The target was Sm protein F from Sordariomyceta, with the sequence: MSFVPINPRPFLQNLVNEEVIIRLKWGGQTEYKGKLVSIDSYMNIQLSGAEEWIDSEMTSTLGQVLIRCNNVLYISAAQIKKEEDDTKMEG

The starting design was a 72-residue minibinder: GKYLKIYLSDGESFVVYQDKNKKIVVEIAGGRVRLFVFDSEGRFVRIYNFPKDEITQEELEDFVEEIIKELQ

In silico complex, binder last:
Amino acid sequence: MSFVPINPRPFLQNLVNEEVIIRLKWGGQTEYKGKLVSIDSYMNIQLSGAEEWIDSEMTSTLGQVLIRCNNVLYISAAQIKKEEDDTKMEG
Amino acid sequence: GKYLKIYLSDGESFVVYQDKNKKIVVEIAGGRVRLFVFDSEGRFVRIYNFPKDEITQEELEDFVEEIIKELQ
Repeated sequence: MSFVPINPRPFLQNLVNEEVIIRLKWGGQTEYKGKLVSIDSYMNIQLSGAEEWIDSEMTSTLGQVLIRCNNVLYISAAQIKKEEDDTKMEG
Repeated sequence: GKYLKIYLSDGESFVVYQDKNKKIVVEIAGGRVRLFVFDSEGRFVRIYNFPKDEITQEELEDFVEEIIKELQ
């Protein structure tokens, strides 16, 4: 059966201007969360409003960040499921 | 209706697991292994990227199984 290769570029471009999480290969559980400004075909990434998270704790707010592709473990859309804790606060 | 099959050939992508809630596709190109995760509506969820020389086929299969369990 013939198999047509999947072009990942449209999927990555759909994340531009969306909030994403970038997980790094190193440093334990290091993640950057921010708005995706650009991503190239090598997966070099530019974020704005970026936050650095290490072991699930925010360690820095960085503003604009350039992440070289060789450091990236994964890119995830951040908005997928955030509405668990909005069950109405009555105090 | 799910199967796990990984082809480690440059320039190929193929479905390694699919059920009603998610699809995981592997692409191998340029010395890299990429995992694409999609939801039930085909929307992009996540992409993983490994250098090909840093992951074996067995480790990749184990990693895919962990993703499947995480996304149950």

The site comprised the target's N-terminal loop and helix (Ile6 to Leu15), the Ser41–Tyr42–Met43 segment, and the stretch from Cys69 to Ala77, which ends in a β-strand, with Lys25 and Lys81 nearby. All structures were predicted, and the binding outcomes were computed from them rather than measured. Each mutant was compared with the parent sequence, meaning the best design up to that point.

The first mutant had leucine in place of Ser13, in the binder's first strand. The starting design could not be placed reliably on the target, so serine had no assignable contacts. The substitution was predicted to be tolerated, but the pose remained uncertain and serine was kept.

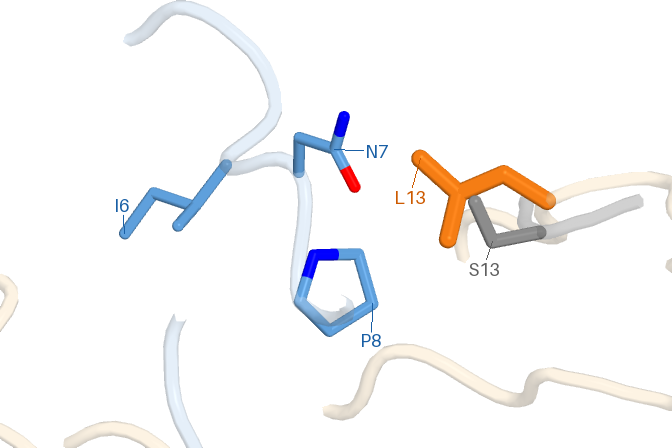
Leucine in place of Ser13 near target Ile6, Asn7 and Pro8, with the old binder laid onto the new pose; the old side chain is gray, the new one orange and the target's residues blue. Each close-up shows one of several predicted models, with close polar atoms joined by dashes; only those that persist from model to model count as bonds in the text.

The next combined valine in place of Arg34 and tyrosine in place of Phe36, in the third strand, with proline in place of Ile47 and arginine in place of Tyr48, in the fourth. None had defined partners. This mutant underperformed in silico and still lacked a dependable pose. Proline, having no backbone NH, may have disturbed the strand, although its effect was not isolated.

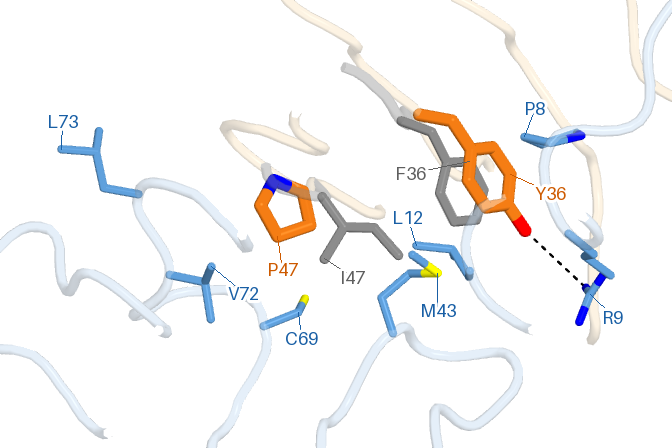
Proline in place of Ile47 and tyrosine in place of Phe36 near target Pro8, Leu12 and Met43, with the old binder laid onto the new pose.

Leucine in place of the loop residue Phe44 was then paired with valine in place of Ile47, again without known contacts. The modelled interface improved, and this became the parent sequence. A defined pose emerged, with Leu44 against target Phe11 and Leu12, and Val47 against target Leu12, Met43 and Ile75. Backbone hydrogen bonding between Val47 and target Ile75 suggested strand pairing. The smaller side chains may have let the two strands approach, but neither substitution could be credited alone.

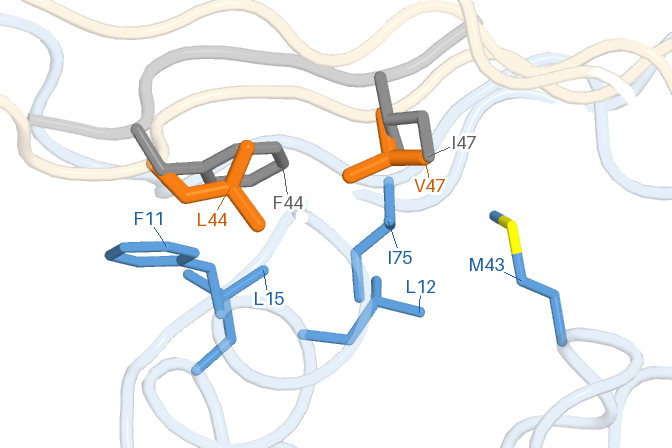
Valine in place of Ile47 and leucine in place of Phe44, with target Phe11, Leu12, Leu15, Met43 and Ile75.

Tyrosine in place of Leu44 altered the side chain resting on target Phe11 and Leu12. Predicted binding was weaker, and the pose became uncertain. As the earlier designs with phenylalanine here also lacked a pose, this patch probably suited a flexible aliphatic group better than a rigid ring.

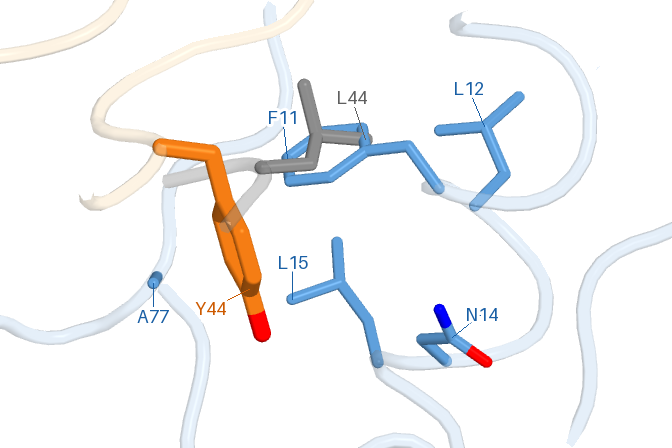
Tyrosine in place of Leu44, with target Phe11, Leu12, Asn14, Leu15 and Ala77.

Glycine in place of Val47 removed the side chain lying among target Leu12, Met43 and Ile75. This was predicted to be severely damaging, and no reliable pose survived. Glycine can still form backbone hydrogen bonds, so the likely causes were lost hydrophobic packing and a more flexible strand.

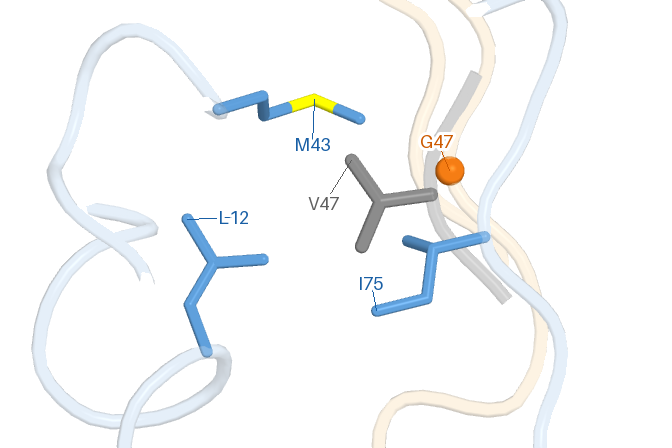
Glycine in place of Val47, with target Leu12, Met43 and Ile75.

Aspartate in place of Glu27 shortened a second-strand residue that touched target Pro8 and Arg9 and formed a salt bridge with the latter. The mutant was expected to be a stronger binder and became the parent sequence. Asp27 preserved these interactions, while binder Val25 and Phe38 gained contact with target Pro8. The shorter acid may have drawn the sheet closer to the target's helix.

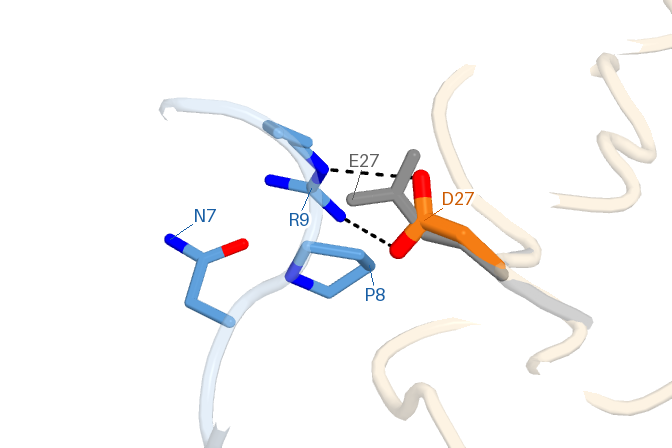
Aspartate in place of Glu27, with target Asn7, Pro8 and Arg9.

Glutamine in place of Arg46 was combined with glutamate in place of Val47. The arginine had lain against target Tyr74 and hydrogen-bonded to target Ser76, while the valine occupied the hydrophobic patch. The modelled interface deteriorated sharply, leaving no trustworthy pose. Burying a carboxylate among nonpolar residues was the likelier cause, though losing the arginine may have contributed.

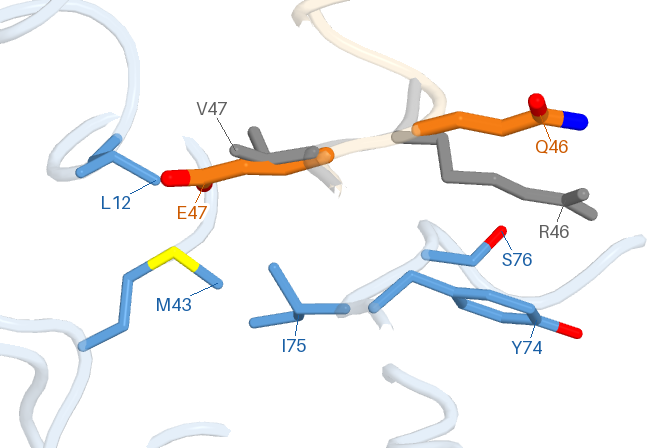
Glutamate in place of Val47 and glutamine in place of Arg46, laid onto the earlier pose, with target Leu12, Met43, Tyr74, Ile75 and Ser76.

Another mutant carried isoleucine in place of Lys23, phenylalanine in place of Arg34, tyrosine in place of Phe36 and isoleucine in place of Val47. Lys23 had no stable partner. Arg34 had packed against target Tyr42 and Met43 and hydrogen-bonded to the backbone of target Ser41 and Tyr42. Phe36 had covered target Pro8, Arg9 and Leu12, beside Val47's patch.

Predicted binding was much weaker. Phe34 kept the packing without the hydrogen bonds, Tyr36 reached only target Pro8, and Ile47 lost side-chain contact with target Ile75. Binder Arg46 also lost its hydrogen bond to target Ser76, and binder Arg32 approached the like-charged target Lys25. Several losses probably added up.

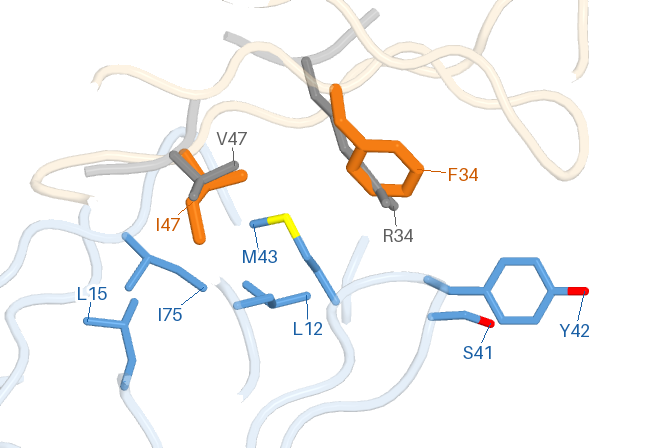
Isoleucine in place of Val47 and phenylalanine in place of Arg34, with target Leu12, Ser41, Tyr42, Met43 and Ile75.

Glutamate in place of Asp27 was next joined by leucine in place of both Arg34 and Val45, and aspartate in place of Glu61. Besides the salt bridge at Asp27 and the hydrogen bonds of Arg34, this involved Val45, whose backbone bonded to target Ser76 and Ala77; the helical Glu61 had no lasting contact. The mutant underperformed its parent in silico. Leu45 kept its backbone bonds and Glu27 the salt bridge, but Leu34 touched only target Met43, and binder Phe36 lost target Arg9. Losing Arg34's hydrogen bonds and restoring the longer acid plausibly both mattered.

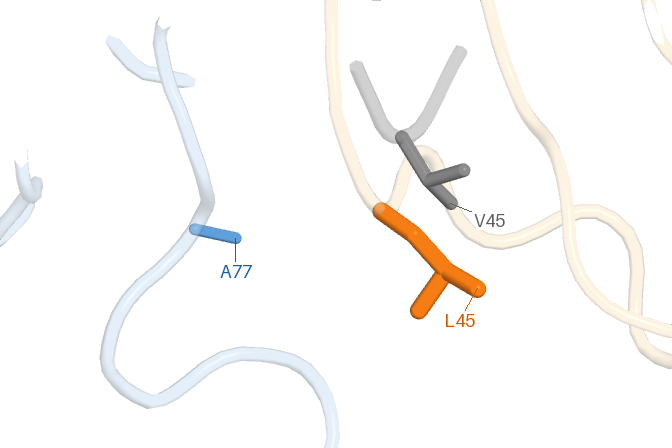
Leucine in place of Val45, with target Ala77.

The following mutant had leucine in place of Ser9, tyrosine in place of Phe14, and methionine in place of both Gly42 and Pro51. Ser9 and Phe14 had no persistent contacts, while the loop residue Gly42 grazed target Phe11 and Pro51 grazed target Lys25. The combination was predicted to be advantageous and was carried forward. Met42 brushed target Ile6 as well as Phe11, but little else changed, so the contacts did not explain the gain.

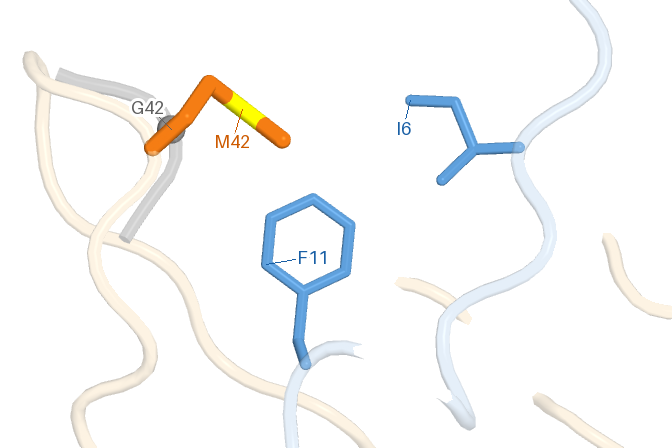
Methionine in place of Gly42, with target Ile6 and Phe11.

Histidine in place of Tyr14 was then combined with leucine in place of both Lys23 and the helical Phe63. Of these, only Lys23 touched the target, having come to rest on Ile6. This mutant outperformed its parent in silico and replaced it. Leu23 met target Ile6 only lightly, but binder Ser13 gained a hydrogen bond to that residue's backbone. A small shift in the sheet may have been responsible, though no single substitution could be credited.

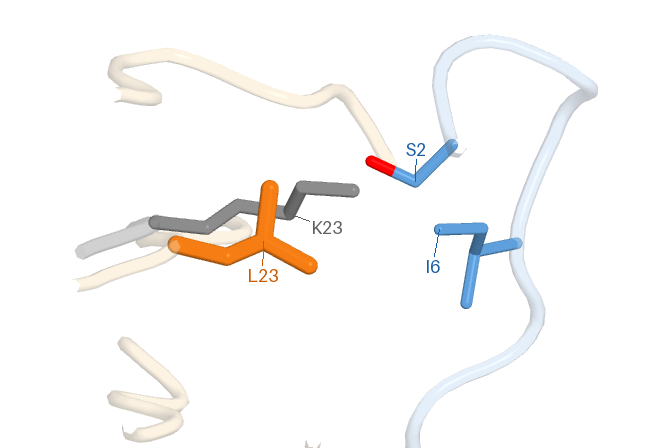
Leucine in place of Lys23, with target Ser2 and Ile6.

Tyrosine in place of Leu23 and tryptophan in place of Phe38 enlarged two side chains, the former skimming target Ile6 and the latter resting on target Pro8 and Phe11. The mutant was expected to be a far weaker binder and could not be placed reliably. One or both rings may have crowded the target's N-terminal segment.

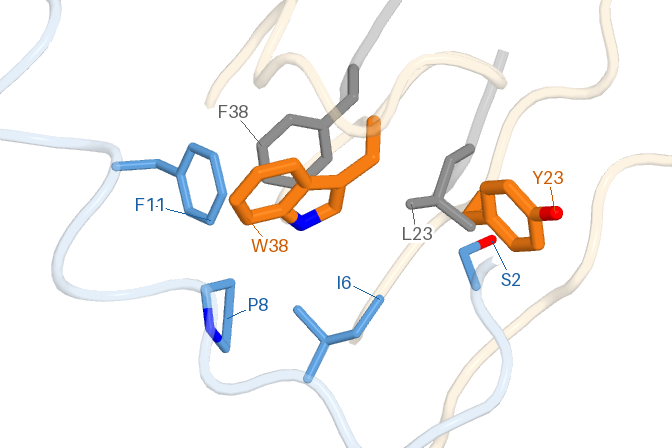
Tryptophan in place of Phe38 and tyrosine in place of Leu23, laid onto the earlier pose, with target Ser2, Ile6, Pro8 and Phe11.

In the fourth strand, glutamine in place of Arg46 and isoleucine in place of Val47 were tested with serine in place of Asn49. Arg46 and Val47 had the partners already described. Asn49 had touched target Met43, paired with the backbone of target Leu73, and hydrogen-bonded through its side chain to the backbone of target Cys69 and Val72.

The modelled interface deteriorated greatly. Gln46 kept the bond to target Ser76 but left Tyr74, Ile47 again lost packing with target Ile75, and Ser49 retained the strand pairing without reaching target Cys69 or Val72. Binder Val45 also lost its bond to target Ser76, and Phe36 its contact with target Arg9. New contacts from binder Arg32 to target Tyr42 and Cys69 apparently could not offset a looser strand.

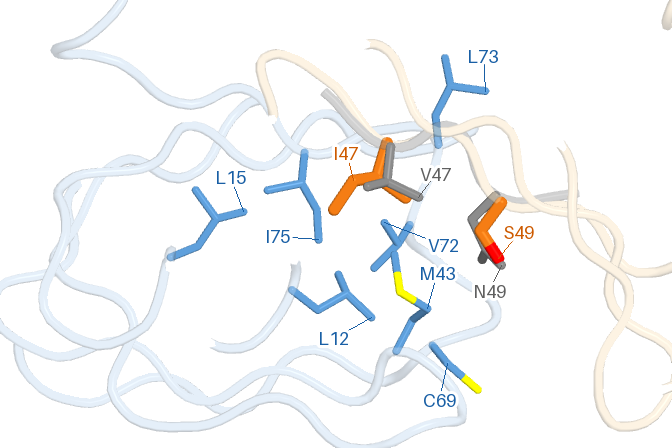
Isoleucine in place of Val47 and serine in place of Asn49, with target Leu12, Met43, Cys69, Val72, Leu73 and Ile75.

Tryptophan in place of Tyr48 changed the ring lying against target Tyr74. Predicted binding was essentially unchanged, and tyrosine was retained. Trp48 additionally reached target Leu73, suggesting room for a larger ring but little benefit from it.

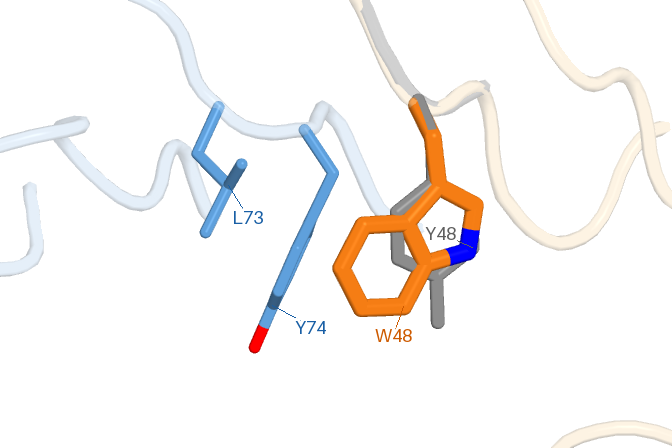
Tryptophan in place of Tyr48, with target Leu73 and Tyr74.

Valine in place of Asp27 and arginine in place of Phe36 altered two neighbours of target Pro8 and Arg9, one supplying the salt bridge and the other also covering target Leu12. The pair was predicted to be highly damaging, and the pose became unreliable. Removing the acid while adding a positive charge probably turned attraction to target Arg9 into repulsion, besides sacrificing aromatic packing.

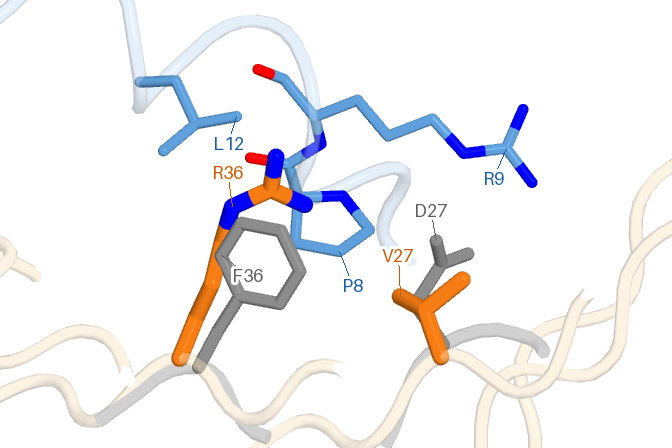
Arginine in place of Phe36 and valine in place of Asp27, laid onto the earlier pose, with target Pro8, Arg9 and Leu12.

Leucine in place of Phe50 modified a fourth-strand contact with target Leu73. The mutant was expected to be a weaker binder. Leu50 made no consistent contact, presumably lacking the ring's reach, and a new hydrogen bond from the backbone of binder Gly11 to target Arg9 did not compensate.

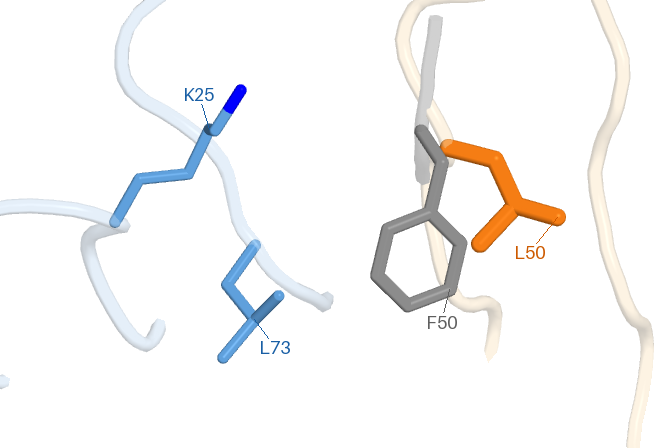
Leucine in place of Phe50, with target Lys25 and Leu73.

The best design overall therefore carried Leu9, His14, Leu23, Asp27, Met42, Leu44, Val47, Met51 and Leu63. It had a confidently modelled interface and far outperformed the starting design in silico. Its sequence was: GKYLKIYLLDGESHVVYQDKNKLIVVDIAGGRVRLFVFDSEMRLVRVYNFMKDEITQEELEDLVEEIIKELQ

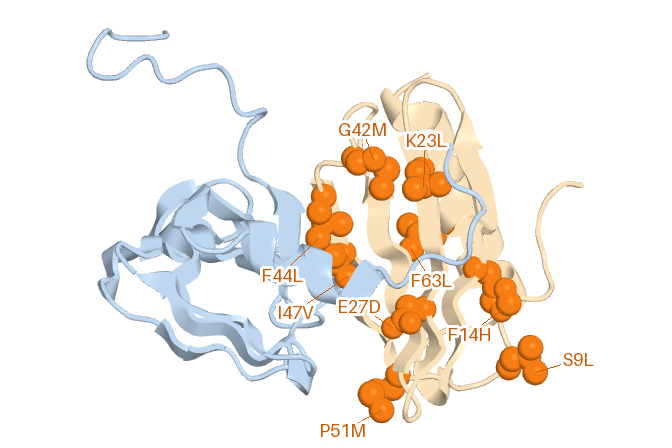
The final complex, with the target in pale blue, the binder in pale orange and side chains differing from the start as orange spheres.

Taken together, the predictions favored a binder strand, residues 45 to 49, paired with target Leu73 to Ala77, with compact hydrophobic side chains alongside: valine at 47 for target Leu12, Met43 and Ile75, and leucine at 44 for target Phe11, Leu12 and Leu15. Position 48 accepted tyrosine or tryptophan against target Tyr74, while 50 preferred phenylalanine to leucine against target Leu73. At the target's helix, the favored arrangement was aspartate at 27 opposite Arg9, with phenylalanines at 36 and 38 over Pro8. Binder Arg34, Arg46 and Asn49 supplied hydrogen bonds that appeared worth preserving, although they were changed only in combinations, and the untested Glu54 formed a salt bridge with target Lys25.

The predictions argued against glycine at 47, tyrosine at 44 and the longer acid at 27. Less certainly, because these came with other substitutions, they disfavored charge or extra bulk at 47, larger rings at 23 and 38, and a positive charge facing target Arg9.